A tryptophan sits in a loop of our target, a SLOG family protein from Enterobacteriaceae, at a site it shares with arginines, lysines and the glycine-containing ends of two helices. Facing it is a 79-residue minibinder.

The target sequence: MARWKISEPYRVGVSGSRYWDDYPLFEKRMNQMLHNLPHDKVHLIAGGARSGADLHVRRYAKDYGFKYTTFPADWDGPYRKGAGFRRNEWMGDVITHLVAFWDFKSPGTKHMIDIANREDKNIIVQVFRVFPQQTRQ

The starting binder: MTFLEILKQYPEDKEFTMEEFIEMFKDYLKSVGASEEEITRLSDILAADVDFYLSDHDEDTITAKEAVEFVEALIPEVQ

Predicted starting complex, target first:
Amino acid sequence: MARWKISEPYRVGVSGSRYWDDYPLFEKRMNQMLHNLPHDKVHLIAGGARSGADLHVRRYAKDYGFKYTTFPADWDGPYRKGAGFRRNEWMGDVITHLVAFWDFKSPGTKHMIDIANREDKNIIVQVFRVFPQQTRQ
Amino acid sequence: MTFLEILKQYPEDKEFTMEEFIEMFKDYLKSVGASEEEITRLSDILAADVDFYLSDHDEDTITAKEAVEFVEALIPEVQ
């Protein structure tokens, strides 16, 4: 059962490495992915982390006026330290599209890509290879 | 000795990187005769949760106490 009700037909999940920080490239790739979708029919979805692709999607949604919902892991909930895996499974039940910014190392982003690629999901998946950057001292 | 028992021998505040913790887990599974397929499956689940946790909390290491909690949460997935 999905935890959040989202009515828009294009539910676009975004995932990516926490150490990647390149908003201009993020913006370019999101514009490429979304250009053929009616703006008012798109809902952006991300995990809500404070860095990487999650931070970029928050800014992008604000700048372009997209509806935006986070799917945070509930580390204090019934799944305890398994909450991250569970959060991604719930995202996979909701999204129609996945845009992933992956360094080909991050296990969390790999997991989201693997879920989205399951045969029964019928999710449009786009993976962009990125390279980690240190964004703080 | 189970992997939980191994982890509980460390001071609760001992810190591990994700890579160190996952390597320890893989080594344990090899030592008890797990197949390569099962090692990959369980280590991928464990690594994904640790990665998400570190990201959500903006941290680079987990403690031995947290490592125990990650393994305890994994046990239902072993079945």

The binder's third helix runs past that tryptophan, W75, and the target's F85 and P107. The following loop meets target R18, and the fourth helix lies against target K81. Each mutant is built on and compared with the working design, the best so far. All structures and binding effects here come from computation, and it would take experiments to confirm them.

The first mutant, F to L at position 70, is predicted to diminish binding sharply. The phenylalanine in the fourth helix rests against target K81, and with leucine the binder has no reliable placement. The broad ring may support both that lysine and the binder's own helix packing.

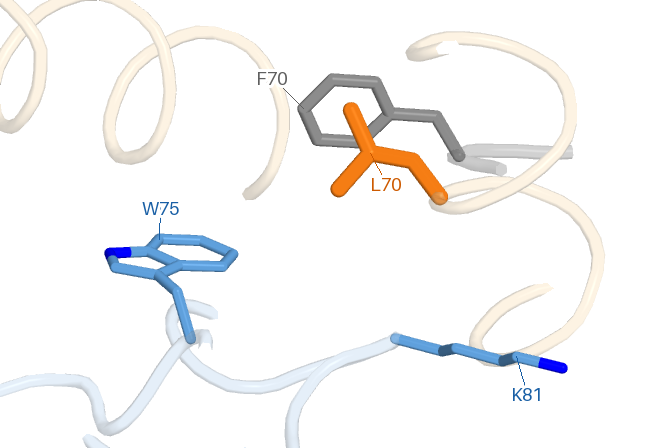
F to L at position 70, with the old side chain gray, the new one orange, and target W75 and K81 blue. These views use one predicted model apiece and draw its polar contacts as dashes; the description keeps to bonds found in a majority of the models.

Pairing A to V at position 48 with D to N at position 49 is predicted to boost binding. In the third helix, alanine touches only target H111, while valine also reaches F85, P107 and G108. Asparagine keeps the aspartate's hydrogen bonds to the backbone of target G84 and F85. Fuller packing may outweigh a lost salt bridge between binder D44 and target K110, though neither edit can be credited alone. Both enter the working design.

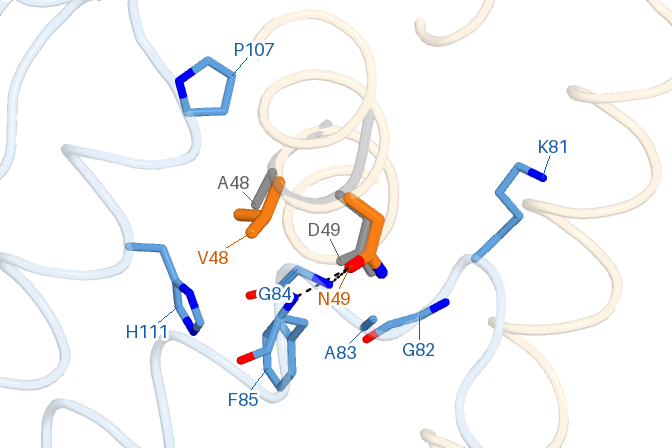
A to V at position 48 and D to N at position 49, among target G84, F85, P107 and H111.

With D to F at position 56 and D to W at position 60, predicted binding falls steeply. Binder D56 hydrogen-bonds to target W75, while binder D60 forms a salt bridge with target R18 and a hydrogen bond with Y19. The new rings lie against those same partners, apparently a poor substitute for polar bonds.

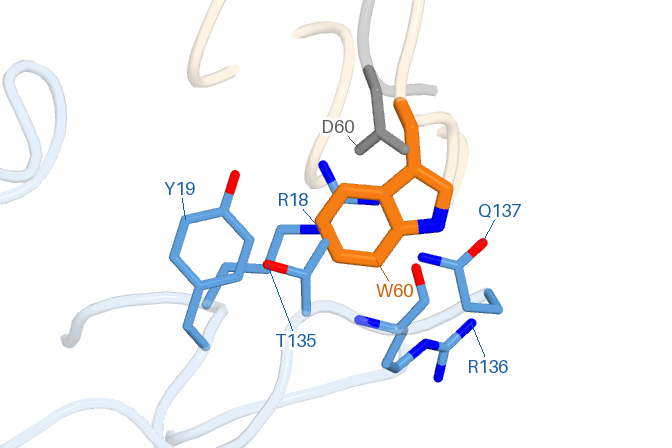
D to W at position 60, beside target R18, Y19 and R136.

Changing F to D at position 70 is expected to diminish binding greatly. As with leucine, no dependable complex emerges. An acid could in principle pair with target K81, but this position seems to need the ring's nonpolar bulk.

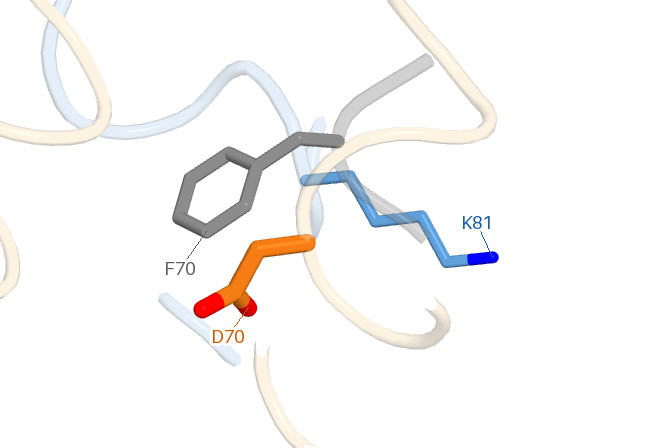
F to D at position 70, next to target K81.

Next, N to L at position 49 plus D to F at position 56 is predicted to diminish binding severely. Leucine touches target F85 but cannot hydrogen-bond to the backbone there, and phenylalanine gives up the bond to target W75. Either edit could leave a polar group covered and without a partner.

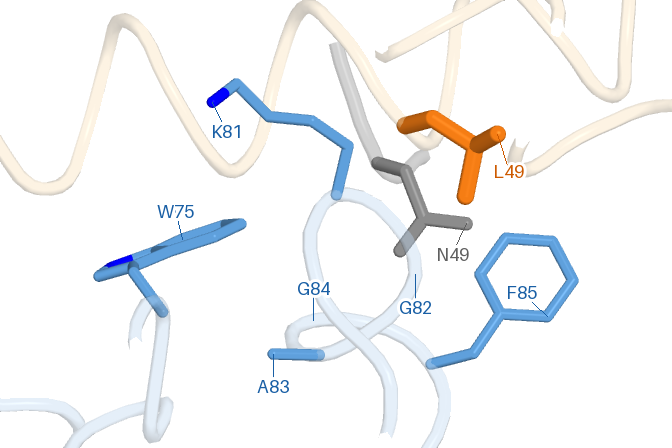
N to L at position 49, near target K81, G82, G84 and F85.

Combining D to E at position 56 with E to Q at position 69 leaves predicted binding about the same. The longer acid still bonds to target W75 and also reaches the target backbone at G48 and A73. Glutamine replaces the salt bridge to target K81 with a hydrogen bond. The effects may be small or may cancel, and neither edit is kept.

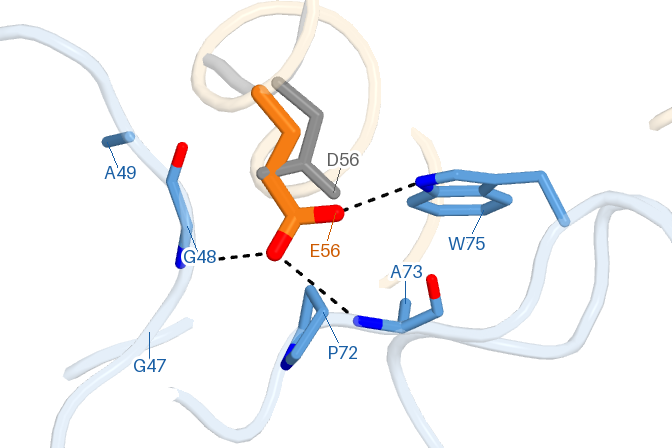
D to E at position 56, with target G48, P72, A73 and W75.

On its own, D to Y at position 56 brings a large predicted loss of binding. The aspartate's hydrogen bond to target W75 is gone, and the binder's position becomes uncertain. Together with the phenylalanine and glutamate mutants, this suggests that an acid suits the spot better than a ring.

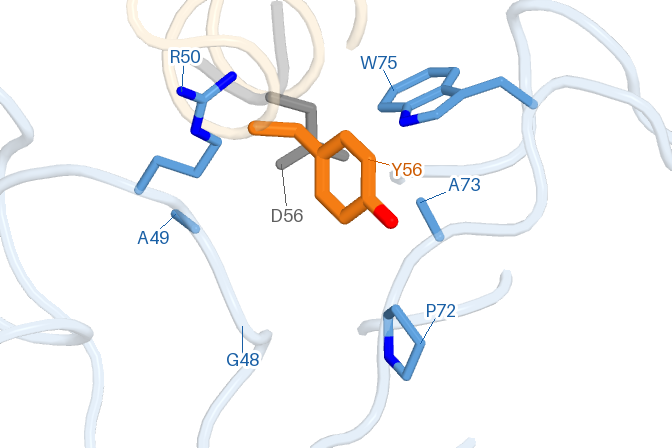
D to Y at position 56, near target R50, P72 and W75.

In the binder's loop, D to Y at position 58 is predicted to diminish binding markedly. The aspartate only grazes target R18 and R136, and tyrosine settles against target S51 instead. Binder E59 and D60 lose their bonds to R18, so a disturbed loop may be the cost, even though binder D51 gains a salt bridge to that arginine.

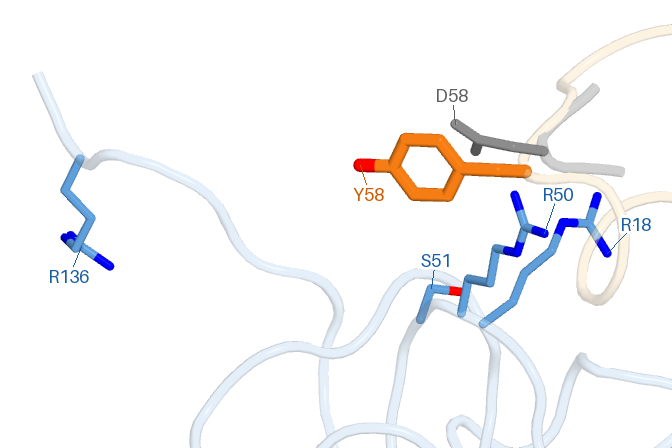
D to Y at position 58, among target R18, S51 and R136.

Swapping H to F at position 57 greatly diminishes computed binding. Both rings lie against target W75, so the contacts offer little explanation. Histidine's polarity may matter, as may the contact lost between binder E66 and target K81.

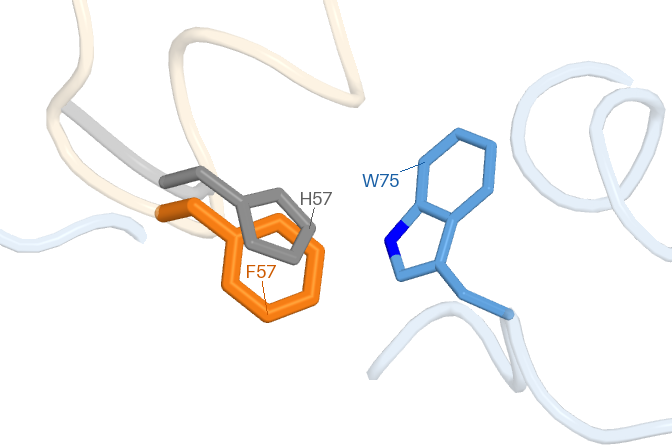
H to F at position 57, beside target W75.

The mutant with D to P at position 51 is predicted to bind far more weakly. The aspartate hydrogen-bonds to target S106 and the backbone of G108, whereas proline yields no trustworthy arrangement. It cannot make those bonds and probably distorts the third helix too.

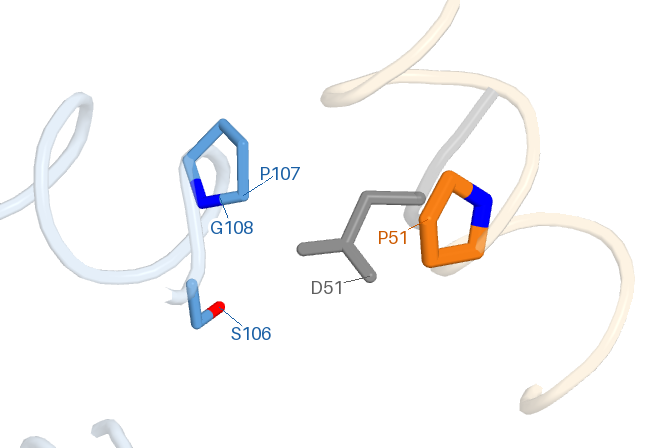
D to P at position 51, with target S106, P107 and G108.

In the fourth helix, A to M at position 73 is expected to diminish binding substantially. Alanine touches target K81, and methionine extends to Y79 and R80 as well. The longer side chain may crowd this target loop.

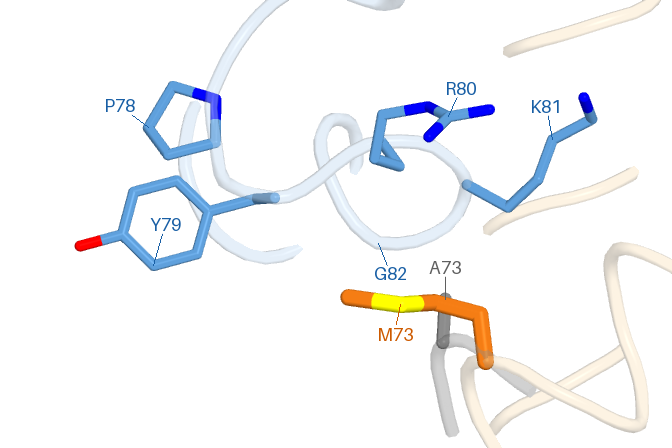
A to M at position 73, along target Y79, R80 and K81.

Predicted binding holds steady with L to V at position 54 and E to D at position 77. The backbone hydrogen bond from position 54 to target R18 fades to a marginal contact, and the shorter acid loses the salt bridge to target R86. Those interactions appear dispensable, but the working design stays as it is.

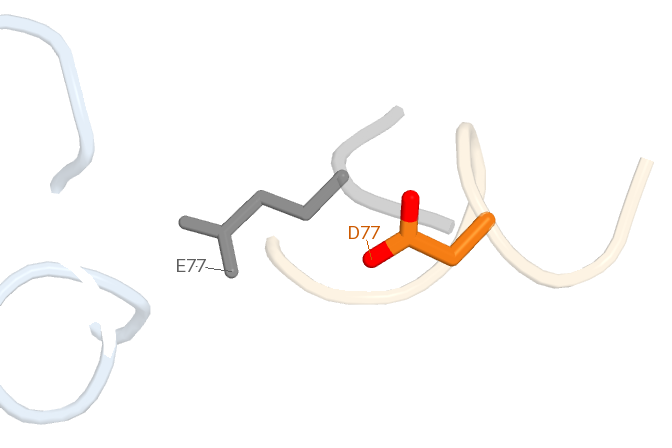
E to D at position 77, with the old binder laid onto the new pose and no target residue close enough to draw.

Together, Y to N at position 53 and L to F at position 54 are predicted to diminish binding heavily. Binder Y53 lies against target W75 and K81, and the backbone of binder L54 bonds to target R18. The mutant cannot be placed with confidence, perhaps from losing one ring, perhaps from adding the other.

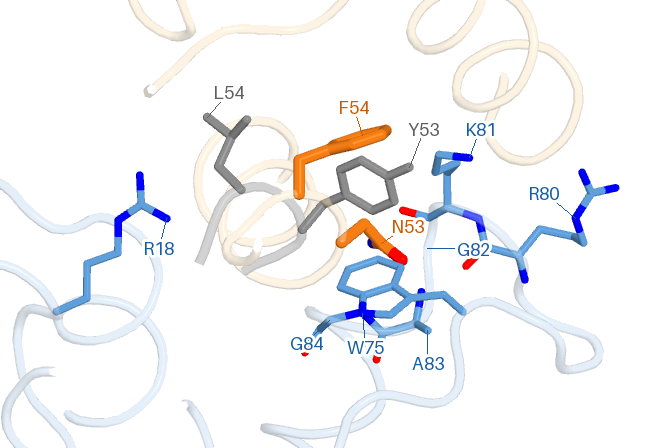
Y to N at position 53 and L to F at position 54, laid onto the earlier design's pose near target R18, W75 and K81.

After A to E at position 47, modelled binding drops a long way. Either side chain touches target P107, but binder M18 loses its contact with that proline, and binder N49 parts from target K81. A larger, charged group may fit poorly against the nonpolar proline ring.

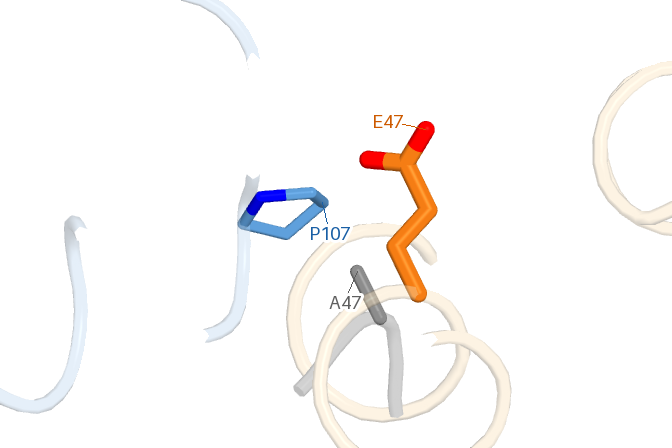
A to E at position 47, next to target P107.

Making Y to H at position 53 alongside E to F at position 69 is predicted to diminish binding strongly. Histidine stays against target W75 and hydrogen-bonds to K81, while phenylalanine merely brushes that lysine. Losing the glutamate's salt bridge with no polar replacement may hurt, though the smaller ring at 53 could too.

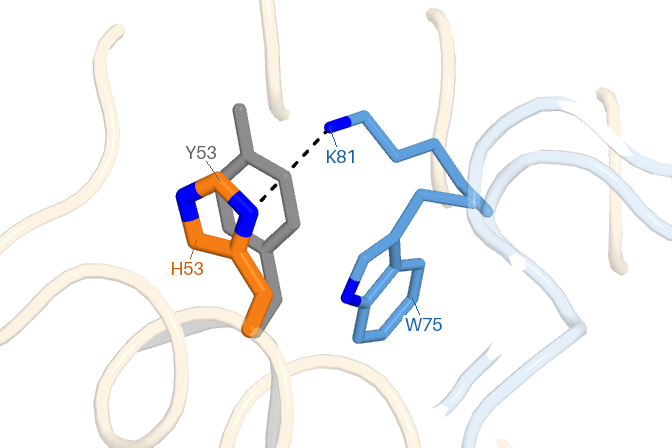
Y to H at position 53, with target W75 and K81.

The edit P to A at position 76 is predicted to boost binding. Neither residue makes lasting contact with the target, but binder N49 and E77 now rest against target F85. Removing proline plausibly lets the fourth helix take a more regular shape. The alanine is carried forward.

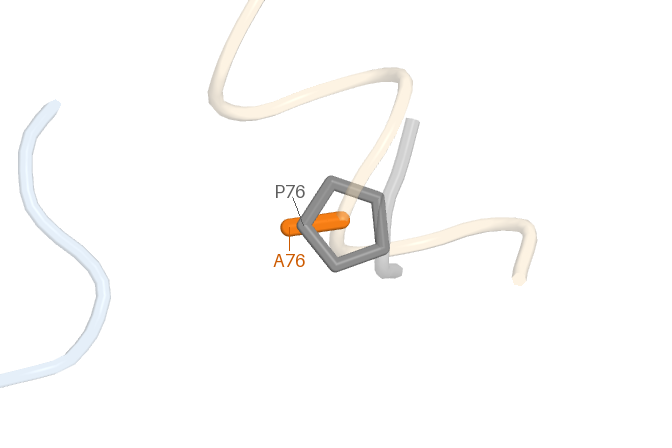
P to A at position 76, with no target residue near enough to show.

For Y to L at position 53 with D to I at position 60, the prediction is much weaker binding. Leucine still touches target W75 and K81, but isoleucine cannot keep the aspartate's bonds to target R18 and Y19. Binder L54 and H57 also lose their contacts. The missing acid is a plausible cause, though it is never changed alone.

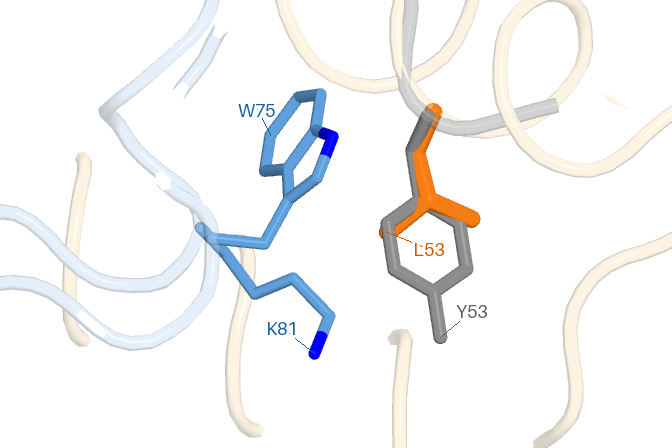
Y to L at position 53, beside target W75 and K81.

Going from V to L at position 48 is predicted to diminish binding sharply. Leucine keeps target F85, P107 and H111 as neighbours and trades G108 for G84. Meanwhile binder M18, N49 and D51 lose contacts with target P107, F85 and S106, respectively, suggesting that the extra bulk nudges the helix out of place.

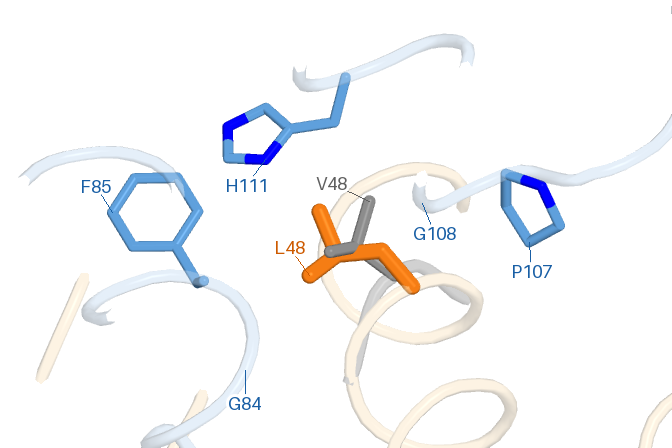
V to L at position 48, among target G84, F85, P107 and H111.

The change from F to A at position 52 is predicted to boost binding. Phenylalanine touches target W75, G84, N88 and G108, while alanine reaches only W75. However, the salt bridge from binder D44 to target K110 returns, so removing the ring may let the helix sit more comfortably. This edit is kept.

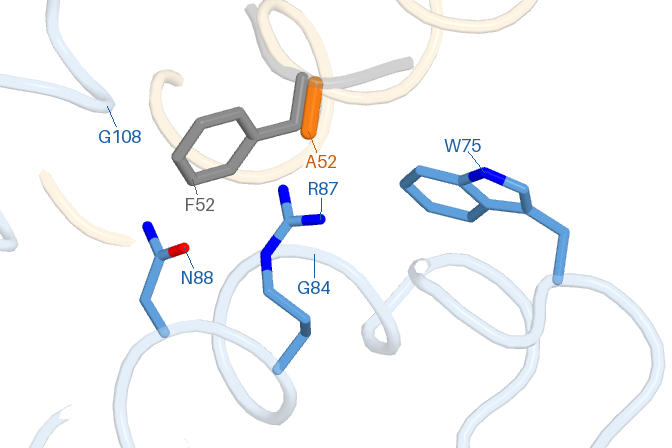
F to A at position 52, with target W75, G84, N88 and G108.

The best design overall carries A to V at position 48, D to N at position 49, F to A at position 52 and P to A at position 76. It is predicted to bind far better than the start, with a confidently modelled interface.

Its sequence: MTFLEILKQYPEDKEFTMEEFIEMFKDYLKSVGASEEEITRLSDILAVNVDAYLSDHDEDTITAKEAVEFVEALIAEVQ

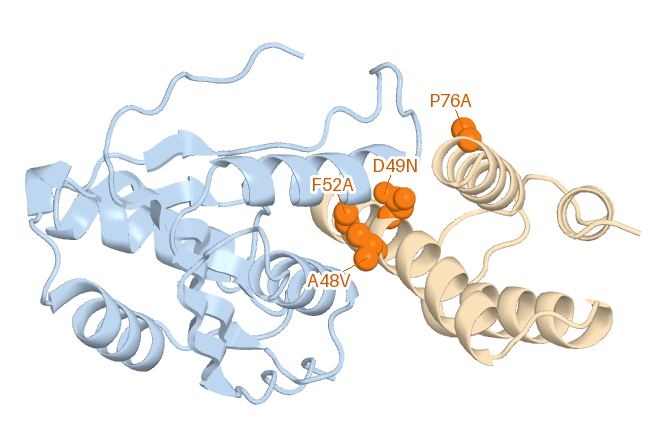
The final complex, with the target pale blue, the binder pale orange and side chains that differ from the start as orange spheres.

For this target, the predictions favor a closely seated third helix with modest side chains: alanine at 47 and 52, and valine rather than leucine at 48. They favor polar partners for the target's polar groups, with binder N49 and D51 bonding to its backbone, an acid at 56 for target W75, and aspartates at 58 and 60 for target R18. Around target W75 and K81, they favor keeping binder Y53, H57 and F70, with a polar residue at 69 and a small one at 73. The things to avoid are prolines in the contacting helices, extra bulk at 47 or 73, and greasy side chains in place of those that make hydrogen bonds or salt bridges.